Side-chain choices in a minibinder against a VapC family toxin

The starting design was a helical minibinder of 68 residues, modelled with its second helix lying against a largely helical face of the target, a VapC family toxin from a type II toxin-antitoxin system of Aurantimonadaceae. All structures and binding outcomes described here were predicted by computer, and none was measured in an experiment.

Target sequence: MRHPSVYLDTNIVIRLIEYRDEEVQAFLRSIHTRDGMVVSSELTPAEALVLPIKERDHELVAHYEDFLSTEVGIVIVPVSRTVLRRCAELRAEFGGRTPDAIHVASAIEPECQYFLTADRRIRAPTTLEMLDIGTLQDWSASP

Starting design: MTEAEREVAEFEKEAKEEANEAIEVVEEQAENGEITEAQAEKKIKDIFIGFALRLFFFTAKVLKAANQ

In silico complex, binder last:
């Protein structure tokens, strides 16, 4: 695996879009520098858009939709039957909540190397390296 | 760290200056009573989000092209 690939859960996408998280930005820049891939899921807009829609924040909705359109900077995995079957398998093995398992399954489908999250309790197969947002600075310094 | 990374840094600096200039206009509108403080806060947030998106896509485009 010469080209790193990282999956972003919904909270990370929110931090990137709404809070300009500089550590996430630097990490993603390092992924792009190494010709890597940034990945998320169609589940992400389903979760991220709830509050903007409820508040009738049409501009913020448009910002999320532009970012998640899978054009240049990010790949968006559909929530397919294959993903949902893997979600069930993950829950059977590791437990956990369905949305978390869909994110993990969506990271496995395109064979992501890293899963970036703020929730250290999410469980995944060992082929997926779980990165906690709180330790990103240490990861960037390693390579 | 390369020419591409220098290009991204220059883009970020220029885009940030453009965002700051737009924010100053919004702040002046609020001071003049043309918009409320809540409206100004929302417009500033949208300017900042737009800057973040432009930087993300530009960075991805330039850095991937440099690796090709």
């Amino acid at each position: 695996m010469r080209h790193p690939s990282v999956y972003l859960d919904t909270n990370i996408v929110i931090r990137l879009i709404e809070y300009r998280d500089e550590e996430v930005q630097a990490f993603l820049r390092s992924i792009h520098t190494r010709d890597g891939m940034v990945v998320s899921s169609e589940l992400t807009p389903a979760e991220a858009l709830v509050l903007p829609i409820k508040e009738r924040d049409h501009e913020l909705v448009a910002h999320y939709e532009d970012f998640l359109s899978t054009e240049v900077g990010i790949v968006i995995v559909p929530v397919s039957r294959t993903v949902l079957r893997r979600c069930a398998e993950l829950r059977a093995e590791f437990g956990g909540r369905t949305p978390d398992a869909i994110h993990v399954a969506s990271a496995i489908e395109p064979e992501c190397q890293y899963f970036l999250t703020a929730d250290r309790r999410i469980r995944a197969p060992t082929t997926l390296e779980m990165l906690d947002i709180g330790t990103l600075q240490d990861w960037s310094a390693s390579p | 760290m390369t020419e591409a990374e220098r290009e991204v840094a220059e883009f970020e600096k220029e885009a940030k200056e453009e965002a700051n200039e737009a924010i100053e206009v919004v702040e002046e509108q609020a001071e003049n009573g043309e918009i409320t403080e809540a409206q100004a806060e929302k417009k500033i947030k949208d300017i900042f989000i737009g800057f973040a998106l432009r930087l993300f896509f530009f960075t991805a485009k330039v850095l991937k092209a440099a690796n090709q």

Along the middle of that helix, the binder's Ile49, Leu53, Phe56 and Phe57 covered a mostly nonpolar patch that included target Ile17, Leu28, His63 and Phe67. The helix began near the target's acidic Glu18, Asp57 and Glu59, and ended beside target His32, Thr33 and Asp35. From the binder's first helix, Glu12 formed a salt bridge with target Arg29. Each step made one mutation in the template, meaning the best binder so far, and was judged against it.

The first step changed phenylalanine 57 to asparagine, removing a ring that had rested on target Phe67 and Gly73. The modelled interaction got stronger, and the variant became the template. Asn57 only grazed target Thr70 and Gly73, so its contacts did not readily explain the gain. A small polar amide may have suited the edge of this target loop better than a bulky ring.

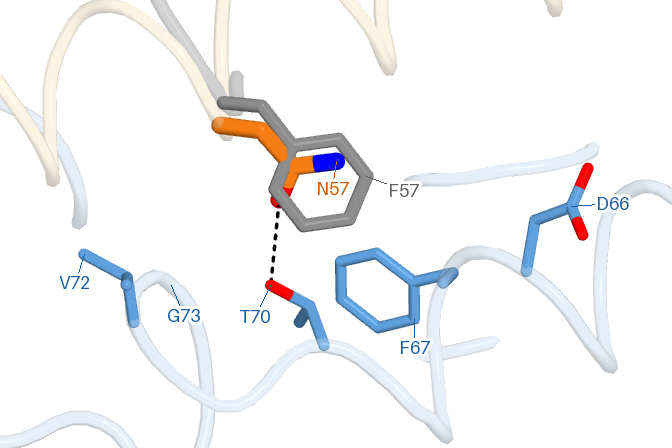
Phenylalanine 57 to asparagine near target Phe67, Thr70, Val72 and Gly73, with the old side chain in gray, the new one in orange and target residues in blue. Each close-up shows one of several predicted models, with close polar atoms joined by dashes; the text counts only contacts that most of the models share.

Next came lysine 42 to asparagine, early in the second helix, where the lysine formed salt bridges with target Asp57 and Glu59. This weakened the predicted interaction, and the lysine stayed. The asparagine made no lasting contact, and the bridge from binder Glu12 to target Arg29 also disappeared. A short, neutral side chain probably lacked both the reach and the charge to engage the acidic patch.

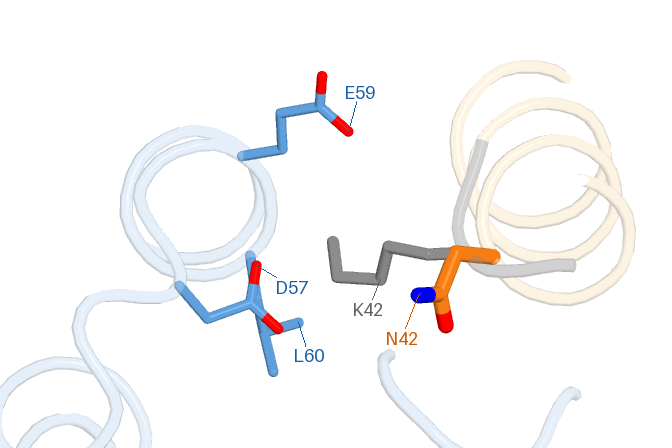
Lysine 42 to asparagine, with target Asp57, Glu59 and Leu60.

Toward the other end of the helix, the mutation of leucine 63 to tyrosine replaced a side chain lying against target His32 and Thr33. The modelled interaction became much stronger, and Tyr63 was carried forward. The tyrosine touched the same residues, while binder Asn57 gained a hydrogen bond to the backbone of target Gly73. A flat aromatic ring may have offered the histidine a better packing surface and helped to seat the neighbouring stretch of helix.

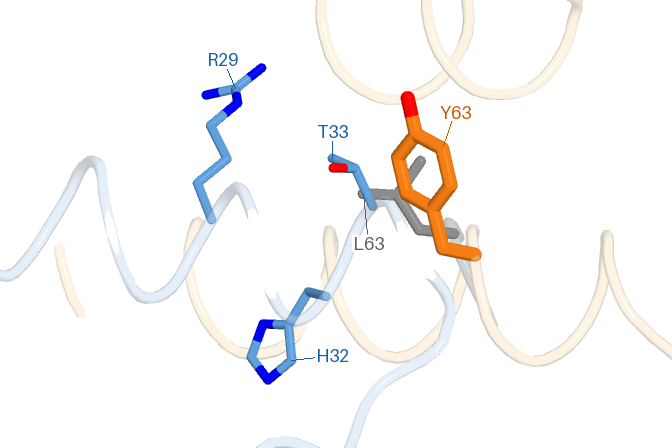
Leucine 63 to tyrosine, with target Arg29, His32 and Thr33.

The following step took phenylalanine 48 to leucine, at a position that leaned on Arg20 in a target loop. Predicted binding strengthened, so Leu48 joined the template. It still met target Arg20, as binder Ala52 now did too. Binder Phe56 gained target Leu16 and lost Val38, binder Asn57 reached target Phe67, and binder Leu53 left target His63. These scattered changes suggested that the smaller side chain let the helix settle a little differently.

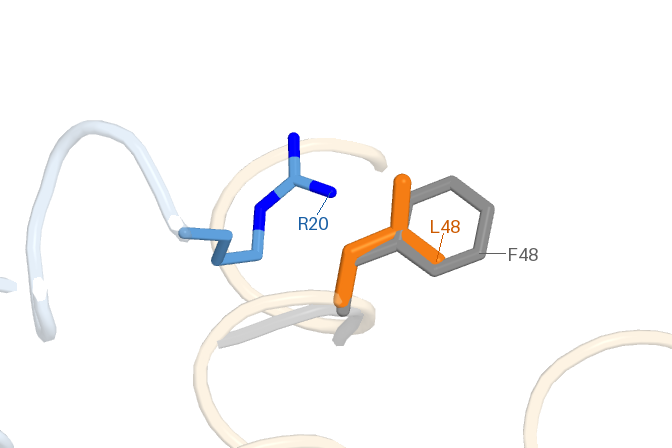
Phenylalanine 48 to leucine, beside target Arg20.

Changing aspartate 46 to glutamate lengthened an acidic side chain that touched target Glu59 and sat near target Asp57, at a position whose backbone hydrogen-bonded to target His63. The result was a weaker modelled interaction, and the template kept its aspartate. The glutamate's charge lay close to both target acids, which probably increased repulsion. Among other shifts, binder Leu53 lost target Ile17, and binder Asn57 lost its packing against target Phe67 and Val72.

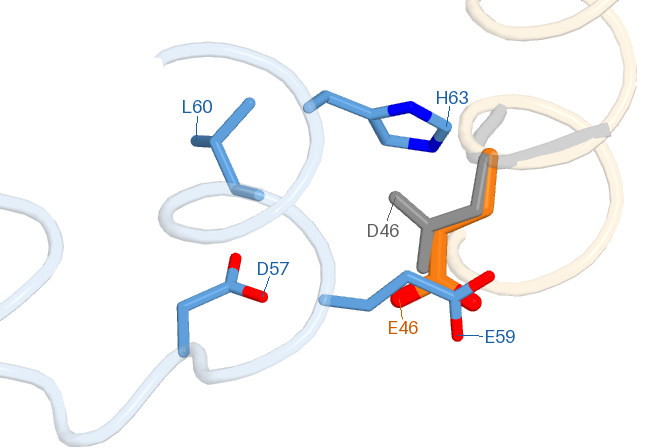
Aspartate 46 to glutamate, with target Asp57, Glu59 and His63.

One residue away, lysine 45 to aspartate reversed the charge of a side chain that, in this template, only brushed target Glu18. The computed interaction weakened, and the mutation was dropped. Asp45 did form a salt bridge with target Arg20, but binder Asn57 again came away from target Phe67 and Val72. An exposed ion pair competes with water, and this one may have been worth less than the packing that was lost.

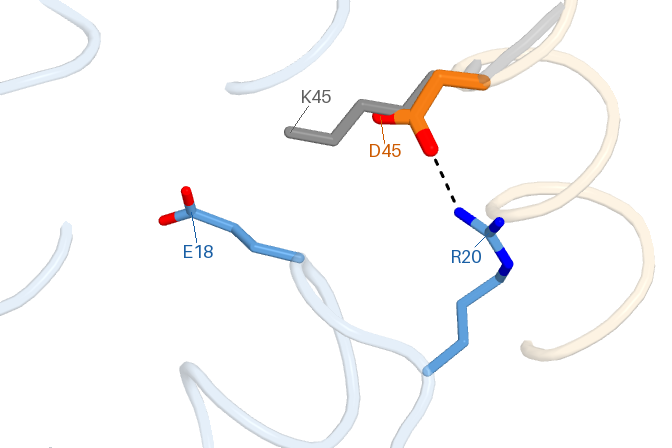
Lysine 45 to aspartate, with target Glu18 and Arg20.

The mutation of isoleucine 49 to histidine altered a residue nestled among target Ile17, Arg20 and His63. Modelled binding became far weaker, and the isoleucine was retained. The variant could not be placed on the target with confidence, leaving no new contacts to interpret. A polar ring was plausibly a poor substitute for a branched hydrocarbon in this part of the interface.

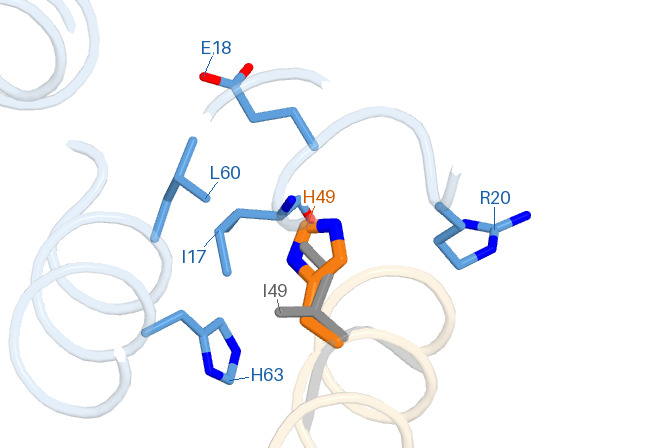
Isoleucine 49 to histidine, with target Ile17, Arg20 and His63.

With threonine 59 to lysine, a long, positive side chain replaced a small one that had only skimmed target Arg29 and His32. The predicted interaction fell off sharply, so the template stood. Here too the binder's position was uncertain. Repulsion from target Arg29 was one possible cause and crowding another, but no reliable structure was available to check either.

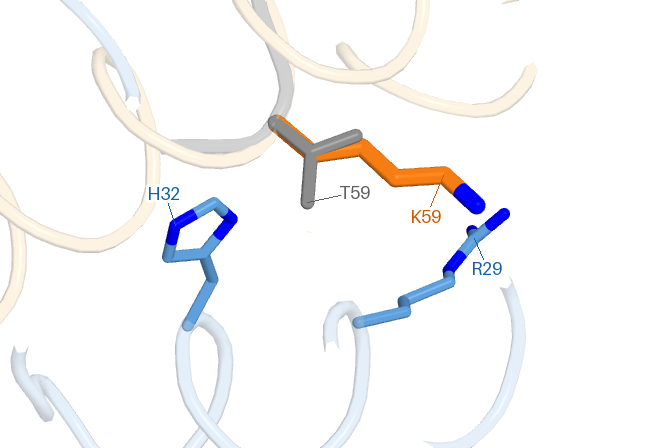
Threonine 59 to lysine, overlaid on the template's pose, with target Arg29 and His32.

The next step changed leucine 48 to glutamate, putting an acid where the leucine had rested against target Arg20. The modelled interaction was essentially unchanged, and Leu48 remained. Glu48 made a salt bridge with that arginine, while binder Ala52 lost contact with it. Arginine offers both a charged tip and a nonpolar stem, and pairing with the one apparently served about as well as packing against the other.

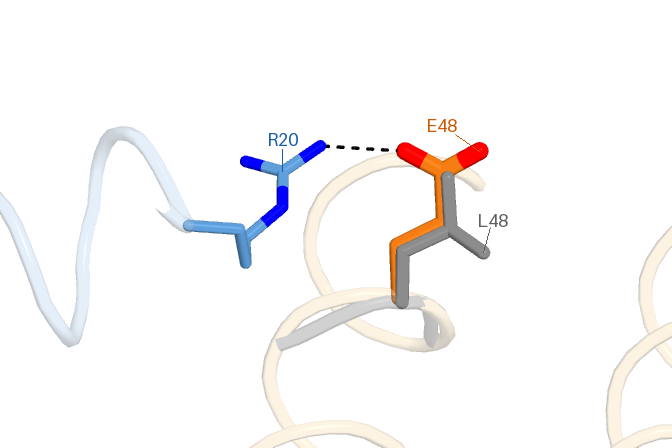
Leucine 48 to glutamate, beside target Arg20.

Mutating tyrosine 63 to arginine exchanged the ring on target His32 and Thr33 for a flexible, charged chain. A much weaker predicted interaction followed, and the tyrosine was kept. Arg63 touched the same target residues, but binder Glu12 lost its bridge to target Arg29, and binder Leu53 and Phe56 lost target Ile17 and Leu16, respectively. Leucine, tyrosine and arginine had all reached the same partners, which suggested that the aromatic surface mattered more than contact alone.

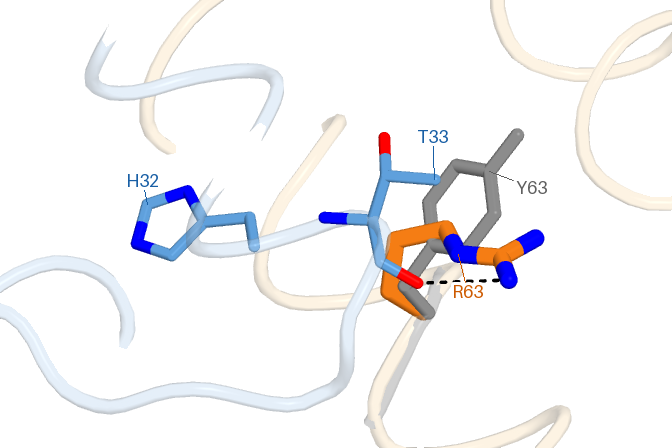
Tyrosine 63 to arginine, with target His32 and Thr33.

Threonine 59 to leucine then placed a nonpolar side chain at the position that lightly touched target Arg29 and His32. The modelled interaction got weaker, and the threonine stayed. Leu59 packed against target Arg29 and binder Phe56 regained target Val38, but binder Asn57 lost target Phe67. Since both leucine and lysine fared worse than threonine, extra size may have been unwelcome here, with positive charge adding to the cost.

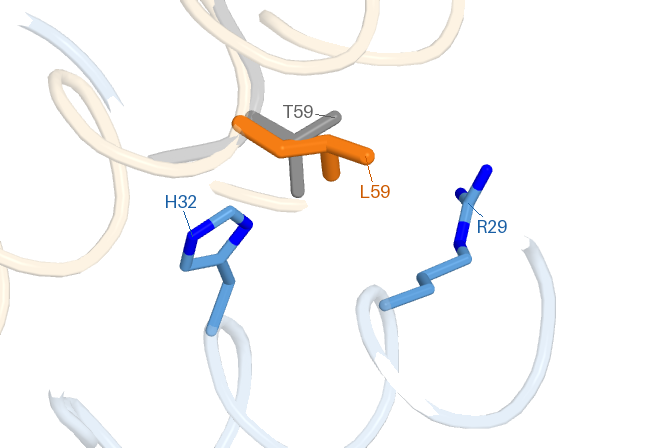
Threonine 59 to leucine, with target Arg29 and His32.

Near the binder's C-terminus, asparagine 67 to tyrosine enlarged a residue that lay against Asp35 in a target loop. Predicted binding held about level, and the mutation was not adopted. The tyrosine hydrogen-bonded to the backbone of target Thr33 and packed against target Arg34 and Asp35. These additions brought no clear benefit, perhaps because contacts at an exposed, mobile helix end contribute little.

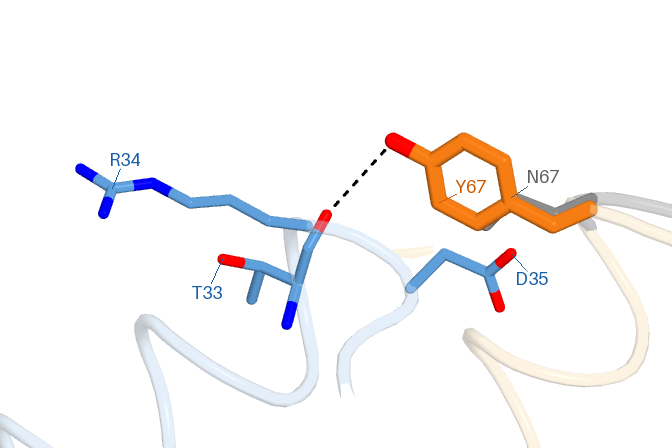
Asparagine 67 to tyrosine, with target Thr33, Arg34 and Asp35.

At the centre of the interface, phenylalanine 56 to tryptophan enlarged a ring surrounded by target Leu16, Leu28, His32, Phe67 and Gly73. The computed interaction came out weaker, leaving Phe56 in place. Tryptophan kept all those neighbours and added target Val38. However, the backbone hydrogen bond from binder Asp46 to target His63 was lost, as was the packing of binder Leu53 on target Ile17 and of binder Asn57 on target Phe67. The larger ring probably fitted only by nudging the rest of the helix.

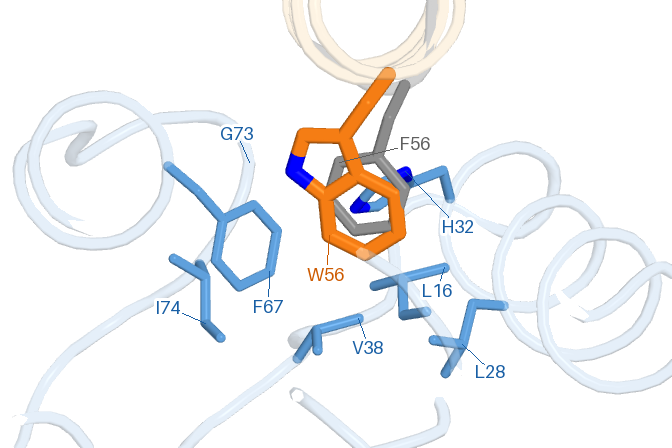
Phenylalanine 56 to tryptophan, with target Leu16, Leu28, His32, Val38 and Phe67.

Another step changed leucine 55 to arginine, where the leucine had made only glancing contact with target Arg29. The modelled interaction weakened greatly, and the variant was set aside. Arg55 hydrogen-bonded to target Gln25 but brought its positive charge close to target Arg29. Binder Leu53, Phe56 and Asn57 lost their respective contacts with target Ile17, Leu16 and Phe67, so repulsion at the edge may have disturbed the centre.

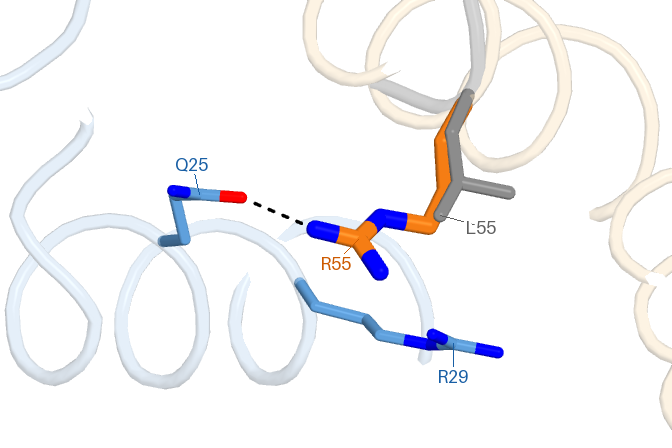
Leucine 55 to arginine, with target Gln25 and Arg29.

Alanine 60 to tryptophan put a large ring system where a methyl group had met target His32. Binding was predicted to be weaker, and the alanine was retained. Trp60 touched target His32, Val72 and Gly73, but binder Ala52, Phe56 and Asn57 parted from target Arg20, Leu16 and Phe67, respectively. Although some contacts formed elsewhere, the added bulk seemed to wedge the helix into a less favorable position.

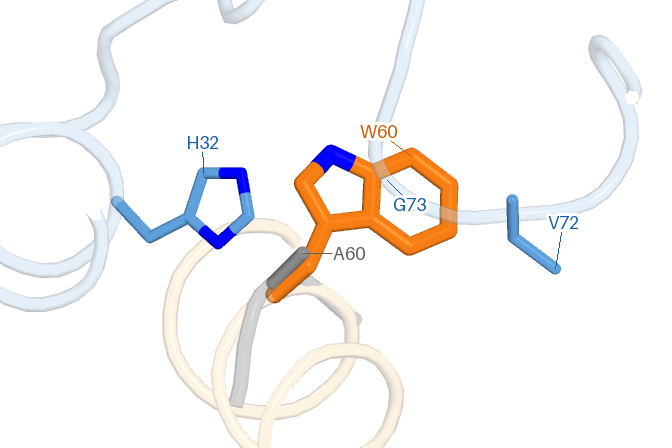
Alanine 60 to tryptophan, with target His32, Val72 and Gly73.

The mutation of isoleucine 49 to arginine introduced a charge at the site bordered by target Ile17, Arg20 and His63. This made the modelled interaction weaker, and the template was unchanged. Arg49 hydrogen-bonded to the backbone of target Glu18 and lay against target Glu18, Leu60 and His63, but no longer met Ile17 or Arg20. Its flexibility may explain why it cost less than histidine, though neither appeared able to replace the compact nonpolar packing of isoleucine.

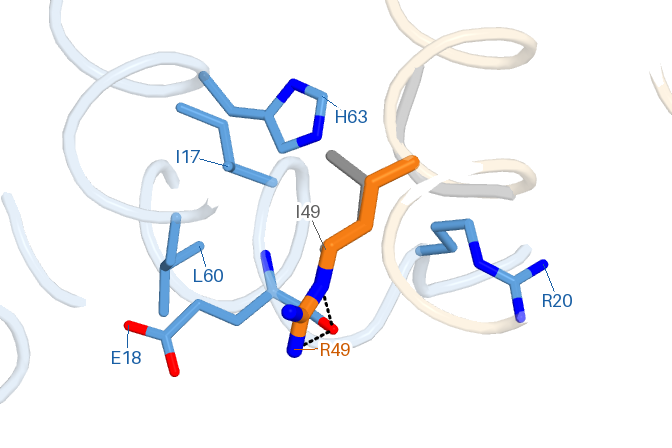
Isoleucine 49 to arginine, with target Ile17, Glu18, Arg20, Leu60 and His63.

The best design overall combined phenylalanine 57 to asparagine, leucine 63 to tyrosine and phenylalanine 48 to leucine. Its modelled interaction was much stronger than that of the starting design, and its interface was predicted with confidence.

Final design: MTEAEREVAEFEKEAKEEANEAIEVVEEQAENGEITEAQAEKKIKDILIGFALRLFNFTAKVYKAANQ

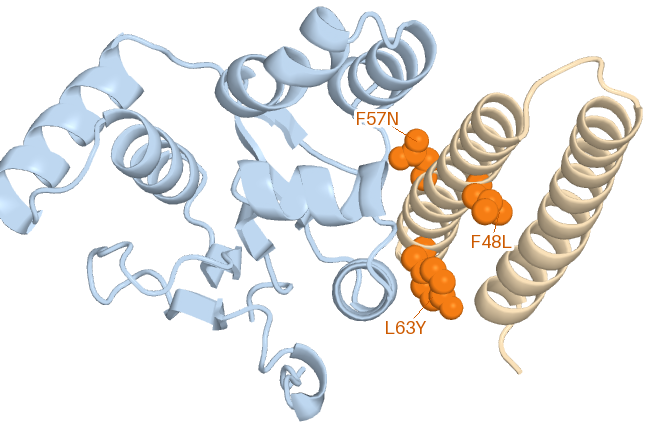
The whole final complex, with the target in pale blue, the binder in pale orange and the side chains that differ from the start as orange spheres.

Against this target, the predictions favored a helix with a closely fitted nonpolar centre: binder Ile49 and Leu53 on target Ile17, and phenylalanine rather than tryptophan at position 56, among target Leu16, Leu28 and Phe67. They preferred an aromatic tyrosine at binder position 63, against target His32 and Thr33, and asparagine at 57, within hydrogen-bonding reach of the target's Gly73 backbone. At the edges, they favored a positive side chain at binder position 42, facing target Asp57, and the best design also kept Glu12 paired with target Arg29. Leucine and glutamate served about equally at binder position 48, as did asparagine and tyrosine at 67.

The predictions disfavored polar or charged replacements at binder position 49, larger side chains at 59 and 60, and positive charge at 55, 59 or 63, along the target helix bearing Arg29 and His32. They also went against an acid at binder position 45 and a longer one at 46. Several variants gained a local contact while losing packing elsewhere, and the predictions generally favored side chains that left the whole helix well seated.